Scientist: The starting design is a nanobody against a putative polyketide cyclase. How does it sit on the target?

Target sequence: MAGHTENEITIAAPVDLVWDMTNDLERWPELFSEYASCEVLSREANTVTFRLTMHPDENGKVWSWVSERTADREKLVVRARRVETGPFEYMNIVWEYEETPDGTRMHWTQDFAMKPDAPVDDAGMTDIINRNSPIQMALIRDRIEEVSCTTP

Starting nanobody: QVQLQESGGGLVQAGGSLRLSCAASGRTSSIIAMGWFRQAPGKEREFVTAILWSYGYTNYADSVKGRFTISRDNAKNTAYLQMNSLKPEDTAVYYCAGMKTYRRYRAENFDYWGQGTQVTVSS

Modelled complex:
Amino acid sequence: MAGHTENEITIAAPVDLVWDMTNDLERWPELFSEYASCEVLSREANTVTFRLTMHPDENGKVWSWVSERTADREKLVVRARRVETGPFEYMNIVWEYEETPDGTRMHWTQDFAMKPDAPVDDAGMTDIINRNSPIQMALIRDRIEEVSCTTP
Amino acid sequence: QVQLQESGGGLVQAGGSLRLSCAASGRTSSIIAMGWFRQAPGKEREFVTAILWSYGYTNYADSVKGRFTISRDNAKNTAYLQMNSLKPEDTAVYYCAGMKTYRRYRAENFDYWGQGTQVTVSS
């Protein structure tokens, strides 16, 4: 059985700001806590190929992979996939944004399957993503909201 | 490292206008926001305005909304502060500041500072 996750958060900020900040790949280390670097490898039309590198894990291991991301600003949708799949047979990602009375709703969908020899199966990876995504989304929300308000 | 240099301060009559500039040099790609703080004699340094460098999103202290405008020229790595309808209480040393991490616009969260430029508004 393949894996599927959906996670969402409401950010008290205009949709244009949320879009601009979450789609600025070179600034992702400032927005996400888990990424040490994000390197753009190529751009073609609205599609970007990029390398993500995580901070070292508890054993000092550094995970890195290449992904492809296509952004549609008019539909407020981003589609991405892993190009270097690693332990996944495939990993496909959709980000959706919606204006709401309270700000912007940001919704992440992930569809994946784990390779037979991966260290975790589909259910295990589903649990990991559903634990990690809300944490990252809350940090992103907090960082965007920090710069969207005037405060002394 | 980043170096910030203010210019454009001076003496102006109440109701007048003044434009400050802040030129950034060095490793300017690290800057996510630039802003202005001011400090009047005997008072604490206070937030005036800031702009998100890449996106142009602006924030203003309530005391300056509608009178002051921040802008930037990314090609020149320069931020500008247009100050209109000046009042004697706007008299202060104005400091340009740069931030490299997304944080609230408080003085302790800014990483780079200019030397300051005096603005004096006579009645």

Colleague: The prediction finds no reliable placement for it. All structures and effects here are computed, from a model's assessment of the predicted interface, rather than measured. Numbering runs sequentially along each chain, without an antibody numbering scheme. Each mutant is compared with its parent, the best design up to that point.

Scientist: What do S54Y in the nanobody's CDR2 and Y105I in its CDR3 do together?

Colleague: The predicted effect is negative. A small polar side chain becomes aromatic in one loop, while an aromatic one becomes aliphatic in the other. Neither design has a dependable pose, so contacts cannot explain the difference.

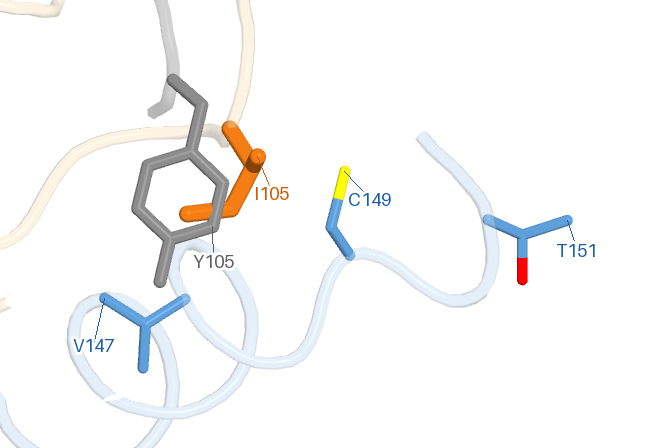
Y105I with target Val147, Cys149 and Thr151, showing the old side chain in gray, the new one in orange and target residues in blue. In every panel, a dashed line is a polar contact in that particular model; the text goes by what most predictions agree on, which may be fewer bonds.

Scientist: And R104K, in CDR3?

Colleague: That mutant is a poorer predicted binder. Lysine keeps the positive charge but lacks arginine's flat guanidinium group, which can donate several hydrogen bonds. With both placements uncertain, I cannot tie that to a target residue. Arg104 stays.

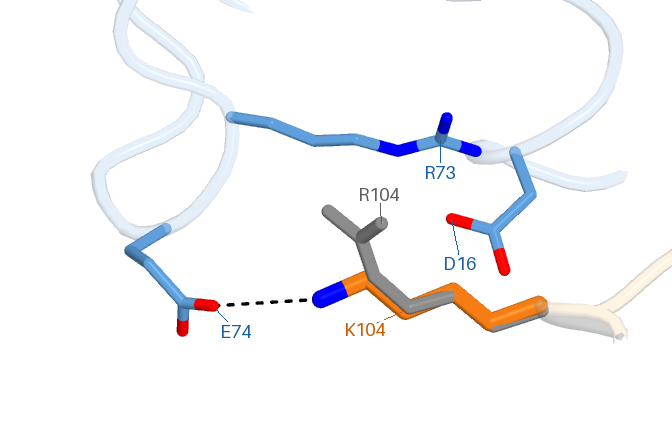
R104K with target Asp16, Arg73 and Glu74, the old binder superimposed on the new pose.

Scientist: What about R103G, next door?

Colleague: The modelled interaction gets weaker. Glycine removes a long, charged side chain and frees the backbone, but the nanobody still has no clear site, and the cause is unresolved.

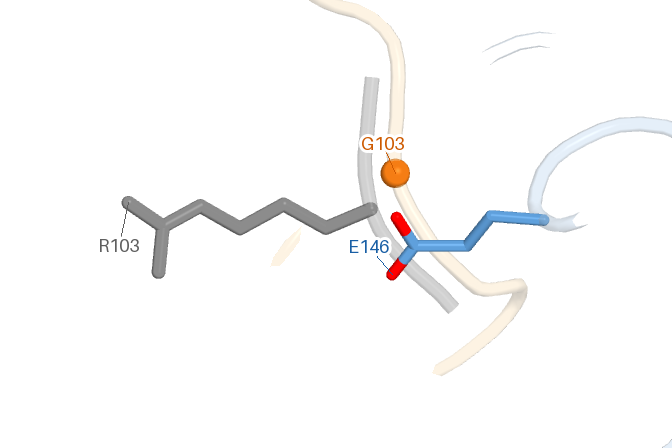
R103G shown with target Glu146.

Scientist: How does S54I fare in CDR2?

Colleague: It is predicted to bind more weakly, so the starting design remains the parent. There are no trustworthy contacts to compare, though simply making position 54 hydrophobic appears insufficient.

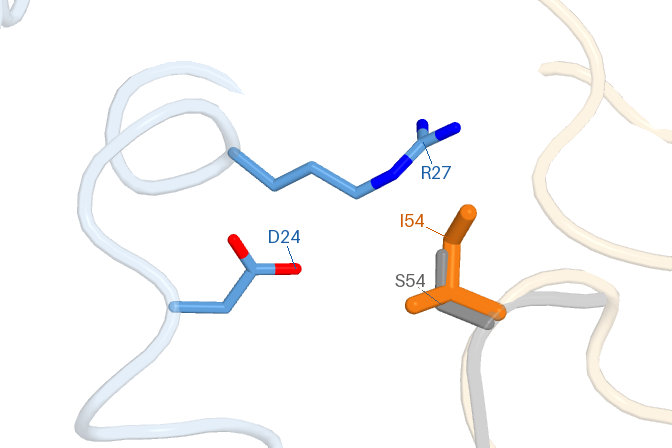
S54I shown with target Asp24 and Arg27.

Scientist: What happens with S54W and R103T together?

Colleague: The modelled interface improves, and this mutant becomes the parent. The previously unplaced nanobody now has a defined site. Its Trp54 lies against Arg27 in a target helix, while its Thr103 grazes the target's helical Glu146 and Val147. A broad indole ring suits arginine, offering both packing surface and possible cation–pi attraction. That is a plausible contribution, but neither mutation is tested alone.

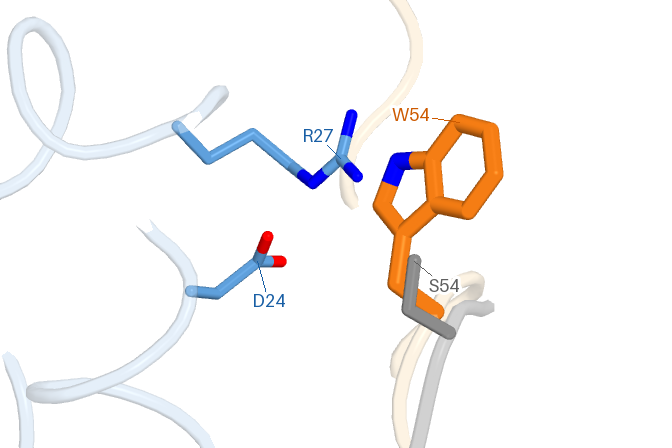
S54W shown with target Asp24 and Arg27.

Scientist: And W54V with T103N, at those same positions?

Colleague: The modelled interaction gets much weaker. The parent's contact with target Arg27 and light touch on Glu146 and Val147 give way to an uncertain placement. Valine may be too small to replace the indole, although asparagine could also contribute. The parent keeps Trp54 and Thr103.

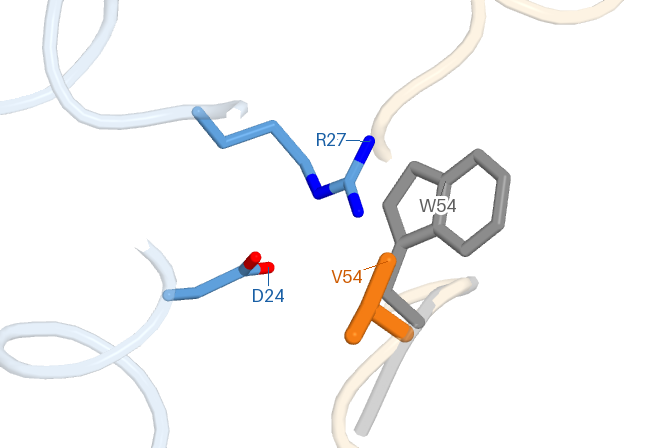
W54V superimposed on the parent's pose, with target Asp24 and Arg27.

Scientist: What does Y55R do in CDR2?

Colleague: Its predicted effect is strongly negative. The parent's Tyr55 rests against target Asp20, Met21 and Asp24, and hydrogen bonds to Asp24. Arginine might seem a natural partner for those aspartates, yet the mutant has no settled pose. Perhaps it covers Met21 poorly or is repelled by the target's nearby Arg27. It is not kept.

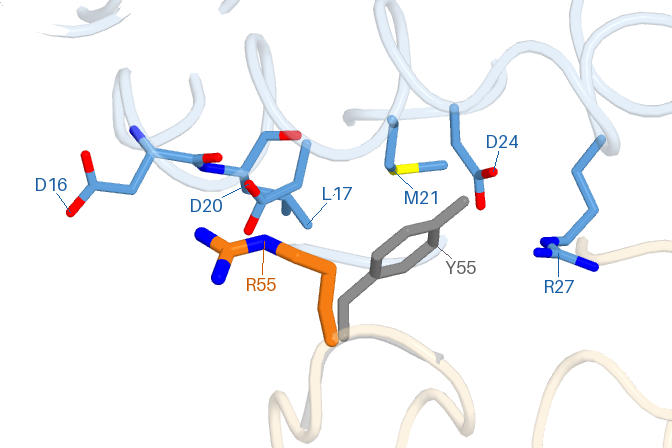
Y55R superimposed on the parent's pose, with target Asp20, Met21, Asp24 and Arg27.

Scientist: How about K100N, in CDR3?

Colleague: This is a far better predicted binder, and it becomes the parent. Both lysine and asparagine only brush target Glu30, so the contacts do not explain the gain. A shorter, neutral side chain might favor a useful CDR3 conformation, but that is conjecture.

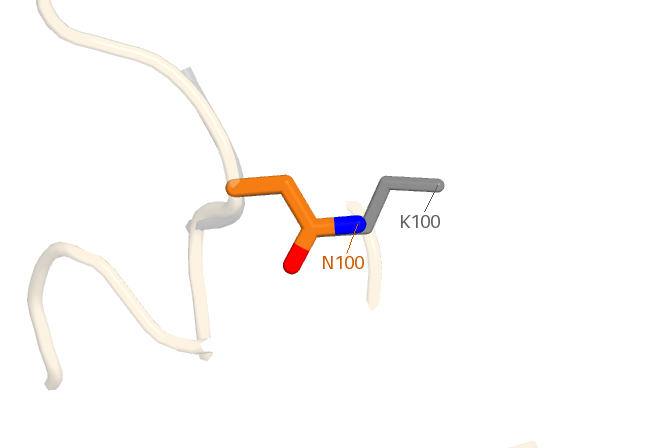
K100N, with no target residue close enough to be drawn.

Scientist: What comes of T103A with Y105I, both in CDR3?

Colleague: The modelled interface deteriorates, and neither is carried forward. Ala103 skims target Glu146 and Val147 much as threonine does. Tyr105, however, packs against target Val147, whereas Ile105 makes only glancing contact with Glu146, Val147, Cys149 and Thr150. Losing that firmer packing is a likely cause, though the pair leaves the blame uncertain.

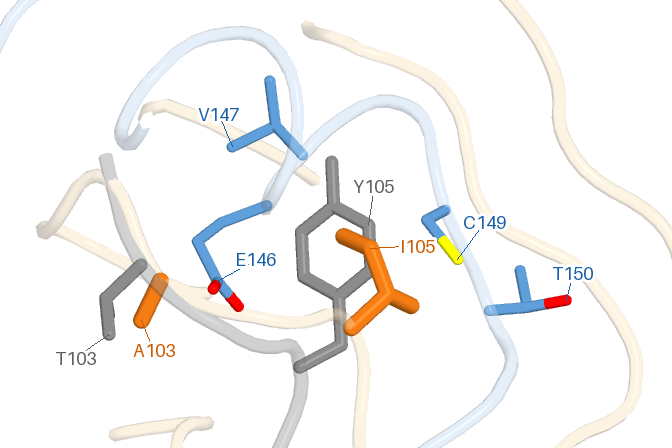
Y105I and T103A with target Glu146, Val147, Cys149 and Thr150.

Scientist: And Y55F with Y57F, in CDR2?

Colleague: That mutant is predicted to bind much more weakly, so the parent stands. In the parent, Tyr55 covers target Asp20, Met21 and Asp24, and Tyr57 leans on Leu17 in a target helix. The mutant cannot be placed reliably. Both rings survive but lose their hydroxyls, including the one that hydrogen bonds to Asp24. At least one hydroxyl seems to matter while these residues are aromatic.

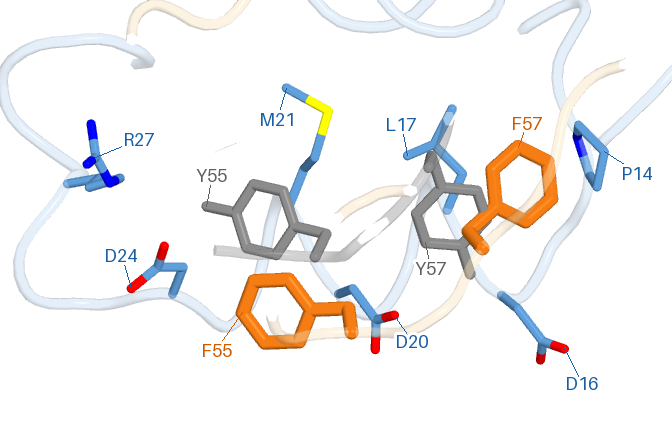
Y55F and Y57F with target Leu17, Asp20, Met21 and Asp24.

Scientist: What about Y55I in CDR2 with T103E in CDR3?

Colleague: The modelled interaction gets stronger, and both pass into the new parent. Ile55 keeps the packing against target Asp20, Met21 and Asp24 without tyrosine's hydrogen bond, and the nanobody's Leu52 gains contact with Met21. Glu103, like threonine, scarcely reaches target Glu146 and Val147. The hydrogen bond is therefore dispensable in this setting. Closer aliphatic packing around the methionine may compensate, though the new charge at 103 could also help.

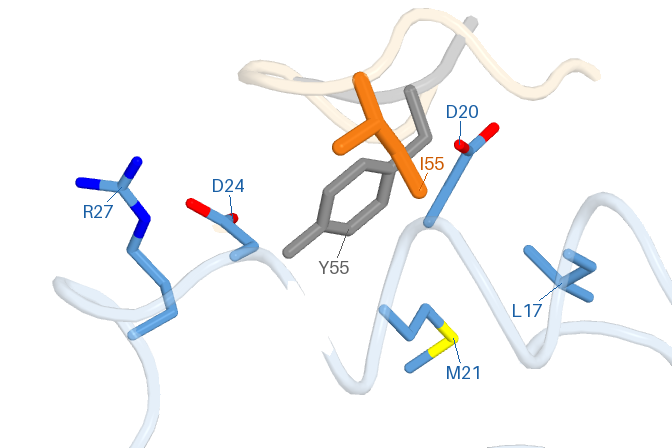
Y55I with target Leu17, Asp20, Met21, Asp24 and Arg27.

Scientist: How does Y105R fare in CDR3?

Colleague: The modelled interface deteriorates sharply. Tyr105 sits against target Val147, while the arginine mutant has no dependable placement. A charged, flexible side chain is probably a poor substitute for a ring over valine's nonpolar surface. Tyr105 stays.

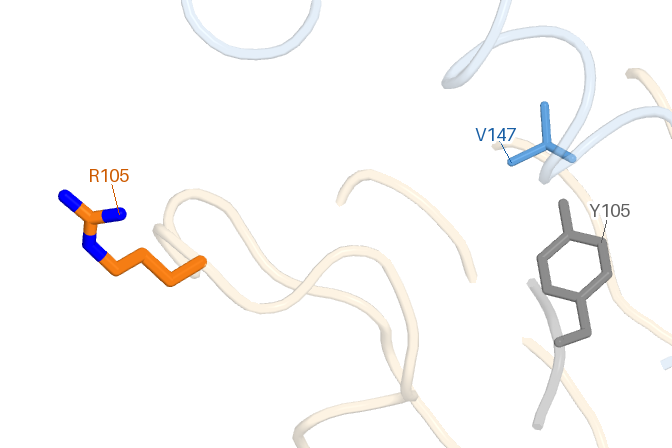
Y105R superimposed on the parent's pose, with target Val147.

Scientist: And Y57Q in CDR2 with Y105D in CDR3?

Colleague: Together they make a far poorer predicted binder, and both are dropped. The parent's Tyr57 and Tyr105 cover target Leu17 and Val147 respectively, and the mutant loses that defined pose. Each mutation offers a smaller, polar group to a hydrophobic partner, so either or both could be responsible.

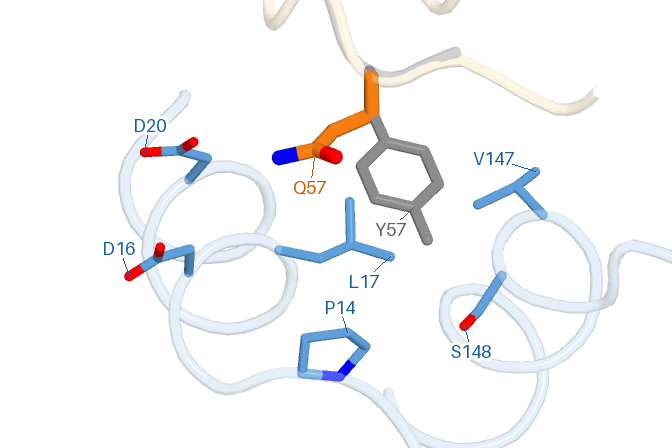
Y57Q superimposed on the parent's pose, with target Pro14, Leu17, Asp20 and Val147.

Scientist: What does Y102L do in CDR3?

Colleague: The predicted effect is large and negative, so Tyr102 stays. It reaches across the target's helices, touching Met21, Glu30, Leu31, Arg143 and Val147. With leucine, the placement becomes uncertain. Leucine is hydrophobic but shorter, with neither a flat ring nor a hydroxyl, and presumably fits this mix of nonpolar and charged neighbors less well.

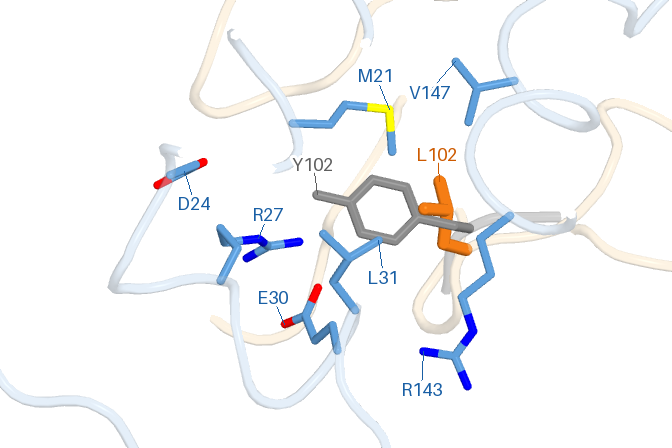
Y102L with target Met21, Glu30, Leu31, Arg143 and Val147.

Scientist: What happens with Y57E in CDR2 and T101A in CDR3?

Colleague: Predicted binding is much weaker, and the parent is unchanged. Its Tyr57 packs against target Leu17 and its Thr101 just brushes Glu30, whereas the mutant has no clear pose. Putting a carboxylate beside leucine is a plausible cost, but alanine might also alter the shape of CDR3.

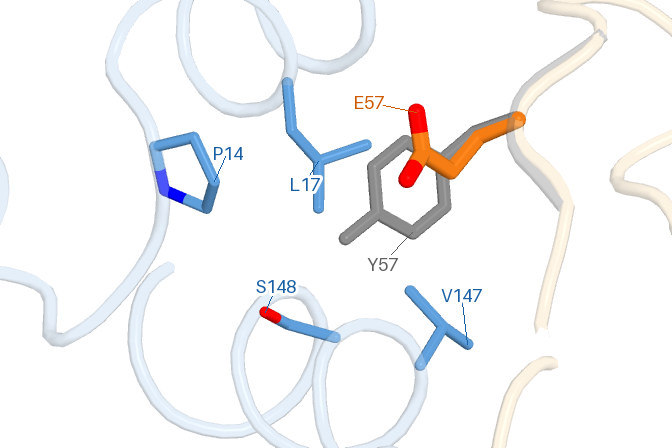
Y57E superimposed on the parent's pose, with target Pro14, Leu17, Val147 and Ser148.

Scientist: And Y102W, in CDR3?

Colleague: The modelled interaction becomes far weaker. Tyrosine's contacts with target Met21, Glu30, Leu31, Arg143 and Val147 again give way to an unreliable placement. Tryptophan is aromatic, but bulkier and without the hydroxyl. Taken with leucine, this suggests the site needs tyrosine's particular shape or its polar tip.

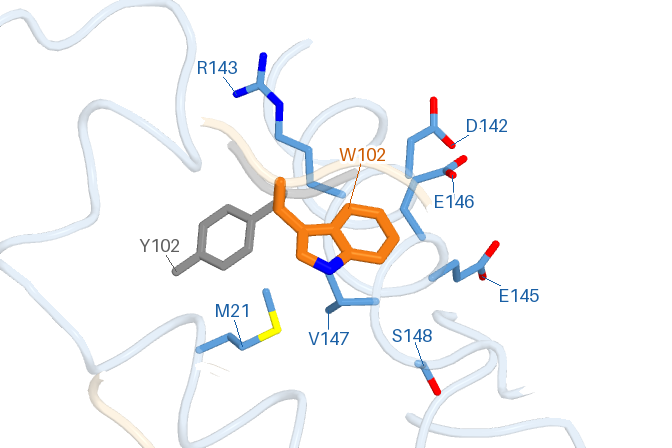
Y102W superimposed on the parent's pose, with target Met21, Arg143, Glu146 and Val147.

Scientist: Which design comes out best overall?

Colleague: The one carrying S54W, Y55I, K100N and R103E relative to the start. It is predicted to bind far more tightly than the starting nanobody, with a confidently modelled interface.

Final nanobody: QVQLQESGGGLVQAGGSLRLSCAASGRTSSIIAMGWFRQAPGKEREFVTAILWWIGYTNYADSVKGRFTISRDNAKNTAYLQMNSLKPEDTAVYYCAGMNTYERYRAENFDYWGQGTQVTVSS

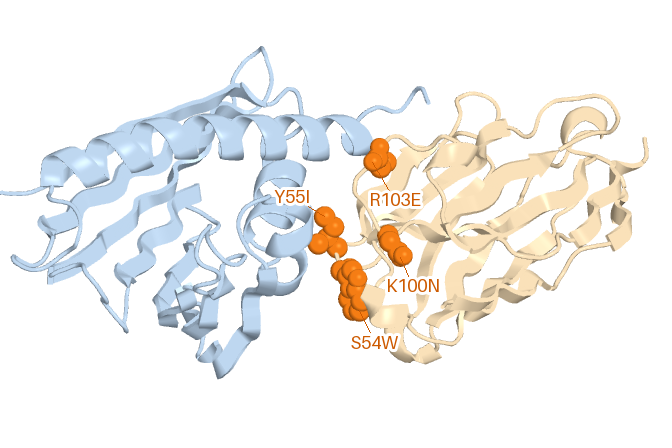
The whole final complex, with the target pale blue, the nanobody pale orange and side chains that differ from the start as orange spheres.

Scientist: So what does this target want from a binder?

Colleague: The predictions favor aromatic and aliphatic packing across its helices. In the nanobody's CDR3, that means tyrosine at 102, spanning target Met21, Leu31 and their neighbors, and tyrosine at 105 on Val147. In CDR2, they favor tryptophan at 54 against target Arg27, isoleucine at 55 beside Leu52 over Met21, and tyrosine at 57 on Leu17, though these CDR2 preferences rest largely on paired mutations.

The nanobody's Arg104 adds a polar anchor, with a salt bridge and a backbone hydrogen bond to target Glu146, plus a hydrogen bond to the backbone of Thr151. Its Ile32 meets target Arg27 and Glu30, its framework Phe47 meets Pro152, and its Asn59 hydrogen bonds to the backbone of Cys149, but no mutant tests those positions. At the edge of the interface, asparagine is strongly favored over lysine at 100, and glutamate is accommodated at 103.

The predictions argue against arginine at 55 despite the nearby acids, against charged replacements for the tyrosines covering target Leu17 and Val147, and against either leucine or tryptophan in place of Tyr102.